# Mutations in a minibinder against the hydrogenase maturation peptidase HycI

The target was the hydrogenase maturation peptidase HycI from Anaerolineaceae.

Target sequence: MNRLASEVGHPLRIAVIGIGNQFNGDDAAGVLVVRTLQKKLNQSDHLLLIEGGTAPENVTGRLRRFRPQVVVMVDSAEMGRSAGSVMLVEVEALDGLSASTHTLPPSVLAEFLQRELGCRVVLLGIQPETLEFDAPLSVPVKKAVIHISRALSRMFGEPS

Starting binder sequence: MKKKEEKKEKEKKELKKELIKKFKKILEEIKSKKSSKKKIYKRADEIEDALTSSPDFSVEDRIEIQLWLYYIEAKILEELKKR

Backbone model:
Amino acid sequence: MNRLASEVGHPLRIAVIGIGNQFNGDDAAGVLVVRTLQKKLNQSDHLLLIEGGTAPENVTGRLRRFRPQVVVMVDSAEMGRSAGSVMLVEVEALDGLSASTHTLPPSVLAEFLQRELGCRVVLLGIQPETLEFDAPLSVPVKKAVIHISRALSRMFGEPS
Amino acid sequence: MKKKEEKKEKEKKELKKELIKKFKKILEEIKSKKSSKKKIYKRADEIEDALTSSPDFSVEDRIEIQLWLYYIEAKILEELKKR
């Protein structure tokens, strides 16, 4: 958390989960965001950064031990927007949202995490341009990854 | 002729700084427990209105501001569970 958040006295425990397949074009976006954050930020008692990849349900043990109050899922999602568009989507709006996953739909994962952990869940969705195998990250999604990584670093990073 | 664009960018950065200052005030009020839930939500709505009325924020700044609003709401709800 940045200096502002550390002044609250009891900051919320935040987990950020990167979801997607690094081999399928823009489906790598969520994973790349988390990898970028892991290079820039230290994990702490209040910030957990997890690469969930293609099977984010497999990290529930780490989440259970961390006991997050808020989980931010970062994933590519078909939202009917221009490529590289970024939207913050709350649980109530996840129904009908088509995420590009090879596992659980985002609504199912979010409901599971809320039920099992008693936490709030939000999706940071990135509109893909291409999901083709072995495709490079598209230009608009690459820009979105950079923007999201900077925003999260400012919000969750330690003040200097 | 770039000076007009530079002034516009400077104004956007100053607006973001003012919104962050308002976030700090809300967090201090939550920490101090001196303000009612209704008053804190009213201040969060004012920040959201300022964000909506200023559509020229960069994607990065808009995400950051939206996450701050979400964090504040989550913090209020966590505080209410303790009572």

All structures and binding outcomes described here came from computation, and none was measured.

1. Y70→V was predicted to improve binding. In the binder's third helix, the tyrosine had lain across target V70, E90, R120 and V122, hydrogen bonding to R120. Valine kept R120 and V122, added L88 and made a backbone hydrogen bond to R120, while binder Q66 also reached L88. A compact nonpolar side chain may have let the helix settle better against these target strands. The mutant became the baseline.

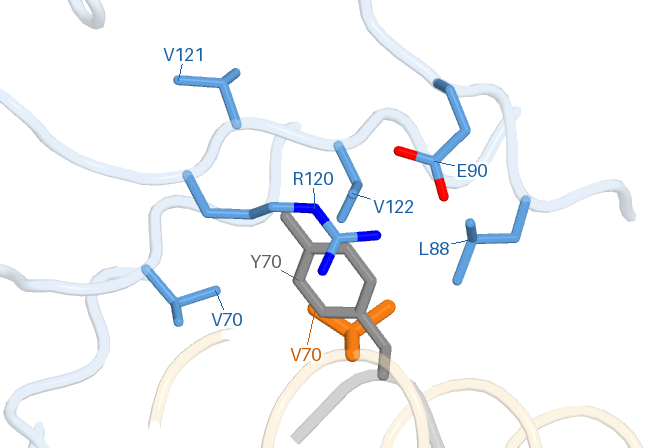
Y70→V beside target V70, L88, E90, R120 and V122, with the old side chain gray, the new one orange and target residues blue. Only one of the repeated predictions is pictured each time, with dashes for its possible hydrogen bonds; some don't hold up in repeat predictions, and the text doesn't count them.

2. D56→Y was predicted to bind worse than the baseline. Neither residue at this binder loop position had a lasting contact with the target. Elsewhere, binder F23 gained target L4 and binder E78 lost target L12, but these shifts did not clearly explain the result. The mutation was dropped.

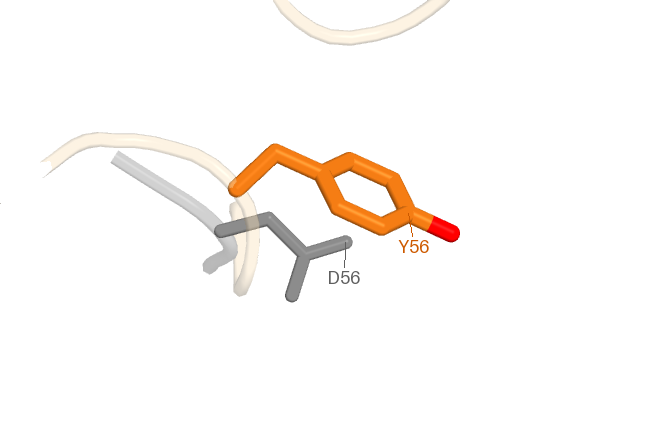
D56→Y, with no target residue near enough to be drawn.

3. E60→Y + V70→Q + E78→W gave a large predicted loss, and the binder could no longer be placed reliably. Along the third helix, E60 had hydrogen bonded to target H147 and formed salt bridges with R150 and R154, V70 had rested on the strands, and E78 had touched target L12. Removing a complementary charge or putting an amide on a nonpolar patch could each have been costly, but the effects were inseparable. None was kept.

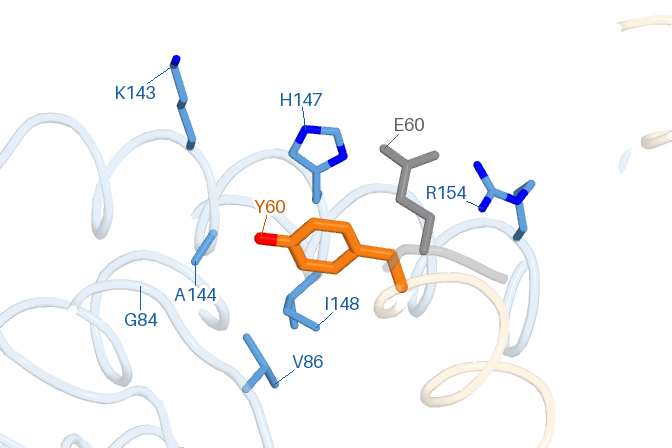
E60→Y near target V86, H147, I148 and R154.

4. K24→R + R62→A + E73→V was expected to reduce affinity. Position 24, in the first helix, had no persistent target contact with either side chain. In the third helix, alanine lost the hydrogen bond from R62 to the backbone of target V86. Valine at 73 still touched target R120 and removed a like charge near E90, but gave up the salt bridge to R120. The lost polar bonds may have outweighed that relief, and the baseline stood.

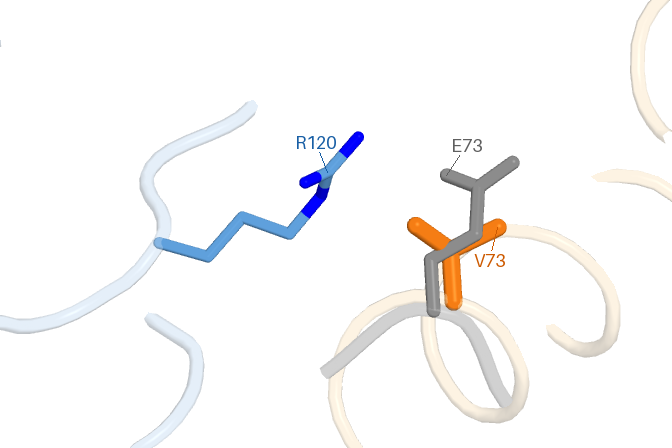
E73→V beside target R120.

5. I20→K + L27→Y + Y71→K was predicted to bind far worse, with no dependable bound arrangement. In the first helix, I20 and L27 had touched target M1 and V8. In the third, Y71 had lain against target L12 and I14 and hydrogen bonded to the L12 backbone. Lysines probably suited these nonpolar surroundings poorly, though no single mutation could be blamed. All were discarded.

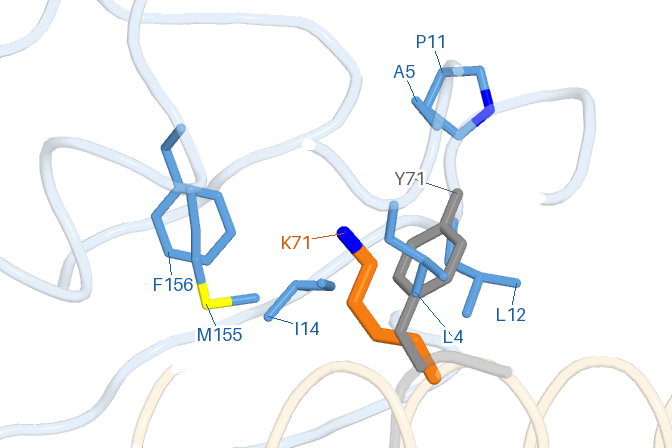
Y71→K among target L4, A5, L12, I14, M155 and F156.

6. I20→K + E64→D + V70→Y was far inferior by the score, and its placement was uncertain. It again put a charge where binder I20 had met target M1, shortened the third-helix acid that paired with target R154, and restored the less favored tyrosine at 70. The starting design had docked with that tyrosine, so the reversal alone seemed unlikely to explain the result. The baseline was retained.

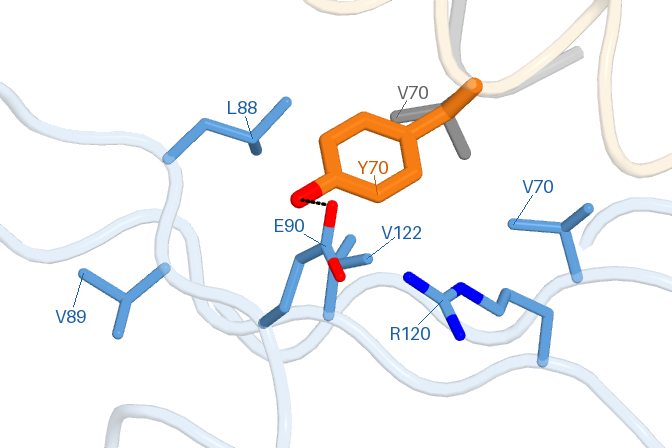
V70→Y near target V70, L88, E90, R120 and V122.

7. E64→K was predicted to impair binding severely and left no trustworthy model of the complex. The glutamate had formed a salt bridge with R154 on a target helix. Lysine presumably turned attraction into repulsion at a site that also held the binder's E60 and D61. This lone mutation pointed to the importance of the charge at 64, and it was rejected.

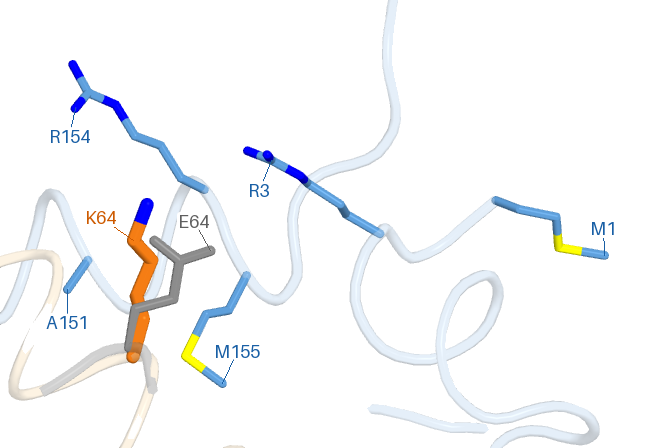
E64→K near target R3, A151, R154 and M155.

8. D61→E + Q66→F + Y71→V produced a large predicted loss, with no convincing docked position. In the third helix, D61 had paired with target R154, Q66 had leaned on L88, and Y71 had met L12 and I14. Glutamate preserved the charge, but phenylalanine added bulk, and valine had neither tyrosine's reach nor its hydroxyl. Any of these might have upset the fit, and none was adopted.

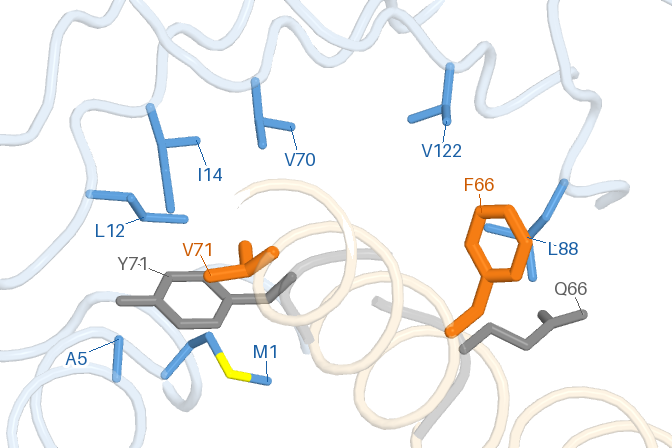
Y71→V + Q66→F near target A5, L12, I14, V70, L88 and V122.

9. K75→A left predicted binding about the same. Late in the third helix, the lysine had touched L12 and hydrogen bonded to the backbone of H10, both in a target loop. Alanine kept only a simple contact with H10. The hydrogen bond apparently contributed little, or small adjustments elsewhere made up for it. The baseline kept its lysine.

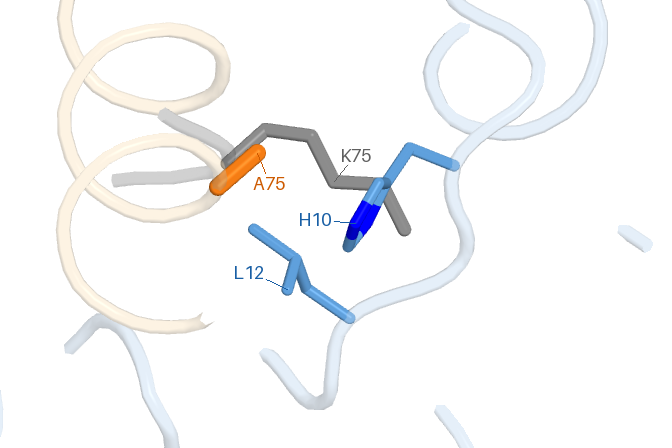
K75→A beside target H10 and L12.

10. R62→K + A74→Q + E78→P was predicted to bind worse. Glutamine at 74 made fuller contact with target L12, Q69, V70 and R120 than the small alanine had. However, lysine lost the hydrogen bond from R62 to the backbone of target V86, and proline lost E78's contact with target L12. Proline also lacks a backbone NH and may have disturbed the end of the third helix. The mutant was set aside without revealing the separate effect of glutamine.

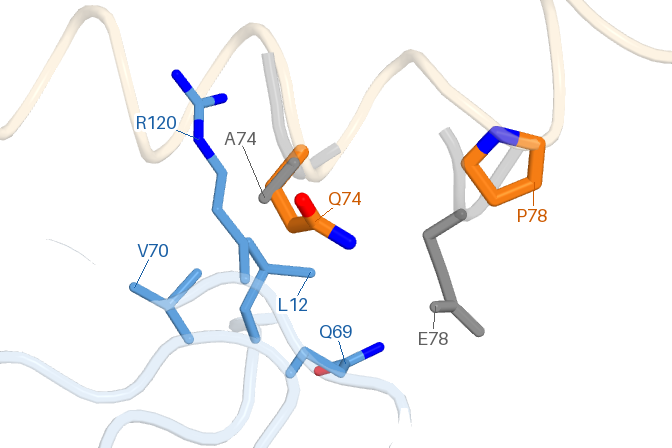
A74→Q + E78→P near target L12, Q69, V70 and R120.

11. L67→F + A74→V + K75→A was predicted to bind far better. Midway along the third helix, leucine had touched target L88, L152 and M155. Phenylalanine kept M155 and extended to I14, V70 and F156, apparently filling a hydrophobic hollow between the target's strands and helix. Valine at 74 sat against target L12, Q69, V70 and R120, where alanine had made only glancing contact. Alanine at 75 gave up the bond to target H10. The binder's first helix also gained contacts with target L4 and V8, although E60 lost its salt bridge to R154. Since K75→A alone had been neutral, the gain probably came from 67, 74 or both. This mutant became the baseline.

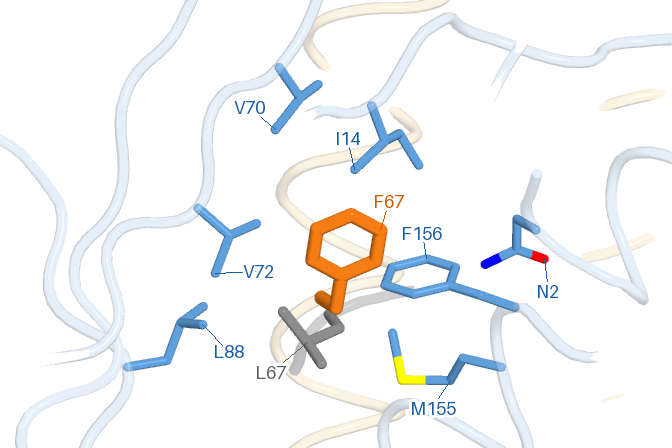
L67→F among target I14, V70, V72, L88, M155 and F156.

12. K12→Y + K24→E + E64→I was expected to reduce affinity sharply. Tyrosine at binder position 12 only grazed target R154. In the new baseline, K24 had lain against target L4 and V8 and paired with E7, and glutamate lost all of this. Isoleucine at 64 touched target A151, R154 and M155 but could not form the salt bridge. Nonpolar contact seemed a poor substitute for the lost charge pairs, and the mutations were dropped.

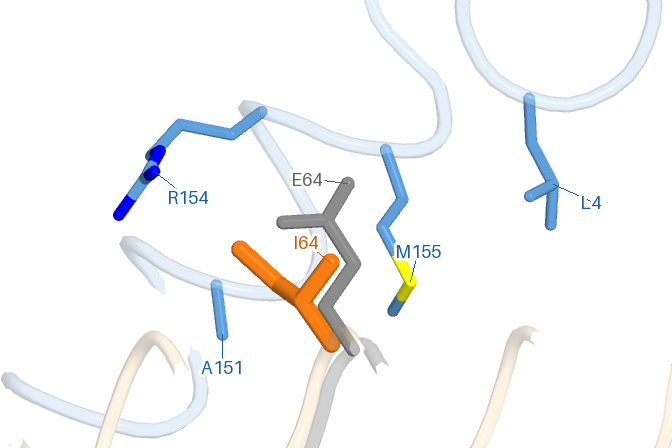
E64→I near target L4, A151, R154 and M155.

13. E18→K + F23→Y + E29→D brought a large predicted loss. Binder positions 18 and 29 had no regular target contact before or after. F23 had rested on target L4, whereas tyrosine did not. Binder I20 and K24 also left L4, and the K24 salt bridge to target E7 disappeared. The added hydroxyl or altered surface charge may have shifted the first helix, but the cause was unresolved. The baseline was unchanged.

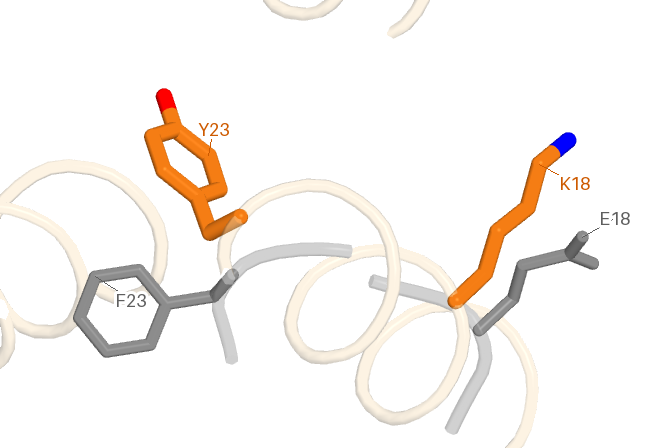
F23→Y + E18→K, with the old binder laid onto the new pose and no target residue near enough to be drawn.

14. I63→V + W68→S + V70→F was predicted to impair binding greatly. At binder position 63, the shorter valine kept target L124 and A151 but lost V86 and I148. Serine at 68 scarcely reached target L4, which tryptophan had covered, and the first helix lost L4 as well. Phenylalanine at 70 spread over the same target residues as the original tyrosine. Its wider contact apparently did not repay the thinner hydrophobic packing elsewhere, and none of the mutations was kept.

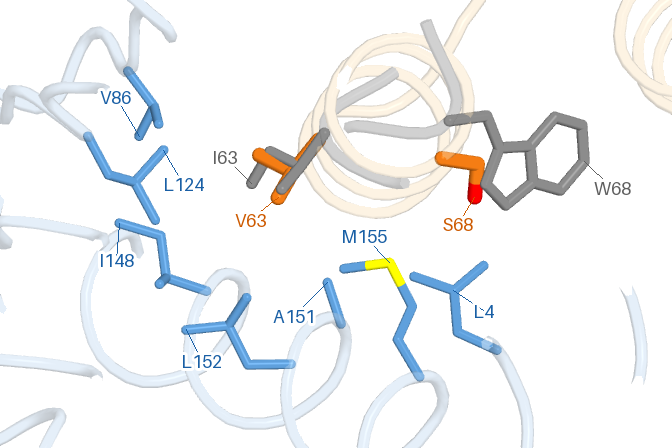
I63→V + W68→S near target L4, V86, L124, I148, A151 and M155.

15. E60→Q + E64→D + V70→L was far inferior by the score, and no reliable complex emerged. Binder E60 had hydrogen bonded to target H147, E64 had paired with R154 and touched M155, and V70 had met V122. Each mutation was conservative, yet together they removed a charge, shortened an acid and enlarged a side chain facing the strands. The fit may have depended on reach as well as chemical class. The baseline stood.

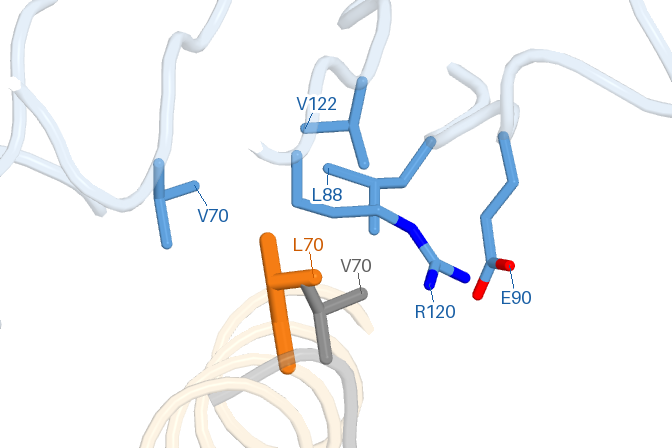
V70→L near target V70, L88, E90, R120 and V122, with the mutant laid onto the earlier design's pose.

16. F67→L + E73→K + A75→K was predicted to bind far worse. Leucine at 67 touched target L88 and M155 but gave up I14, V70 and F156. Lysine at 73 lost the salt bridge to target R120 and only brushed E90, while lysine at 75 recovered the bond to the H10 backbone. As position 75 had mattered little alone, the lost ring, the reversed charge or both were the likely cause. The mutant was rejected.

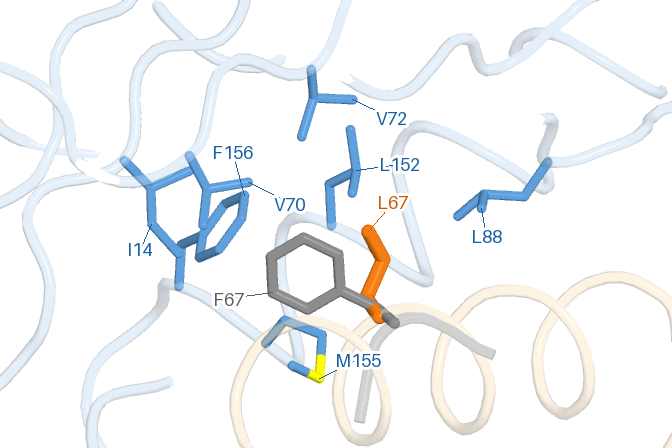
F67→L among target I14, V70, L88, L152, M155 and F156.

The best design was mutant 11, which carried L67→F + Y70→V + A74→V + K75→A. It was predicted to bind far better than the starting design, and its interface was modelled with confidence.

Final binder sequence: MKKKEEKKEKEKKELKKELIKKFKKILEEIKSKKSSKKKIYKRADEIEDALTSSPDFSVEDRIEIQFWLVYIEVAILEELKKR

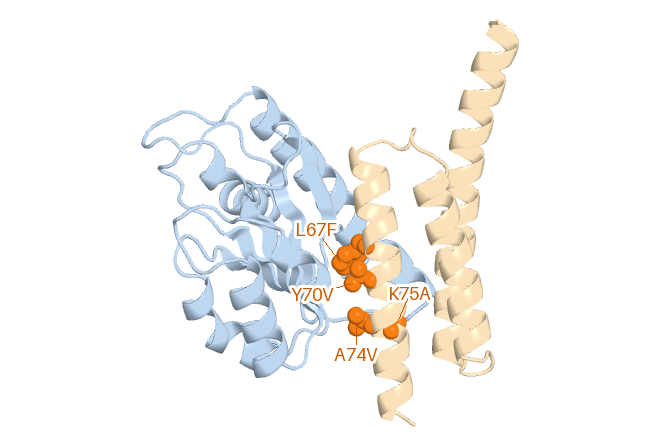
The final complex, with the target pale blue, the binder pale orange and side chains that differ from the start shown as orange spheres.

Against HycI, the predictions favored a third helix with a closely fitted hydrophobic face. The best design placed I63 against target V86, L124, I148 and A151, an aromatic ring at 67 against target I14, V70, M155 and F156, and compact valines at 70 and 74 against target V122 and the L12 region, respectively. Binder Y71 combined nonpolar contact with hydrogen bonds to the backbone of target H10 and L12. Binder W68, together with I20, F23 and L27 of the first helix, covered the target helix bearing L4 and V8.

Around this core, the predictions favored complementary polar groups on the binder: D61 and a full-length glutamate at 64 for target R154, E60 for H147, E73 for R120, and K24 for E7. Position 75 accepted either lysine or alanine. The clearest things to avoid were lysine at 64 and tyrosine in place of valine at 70, along with the unexplained D56→Y. Charges on the hydrophobic face, smaller residues at 63, 67, 68 or 71, replacement of R62 and proline at 78 also accompanied predicted losses, but only in combined mutants, so those cautions were less certain.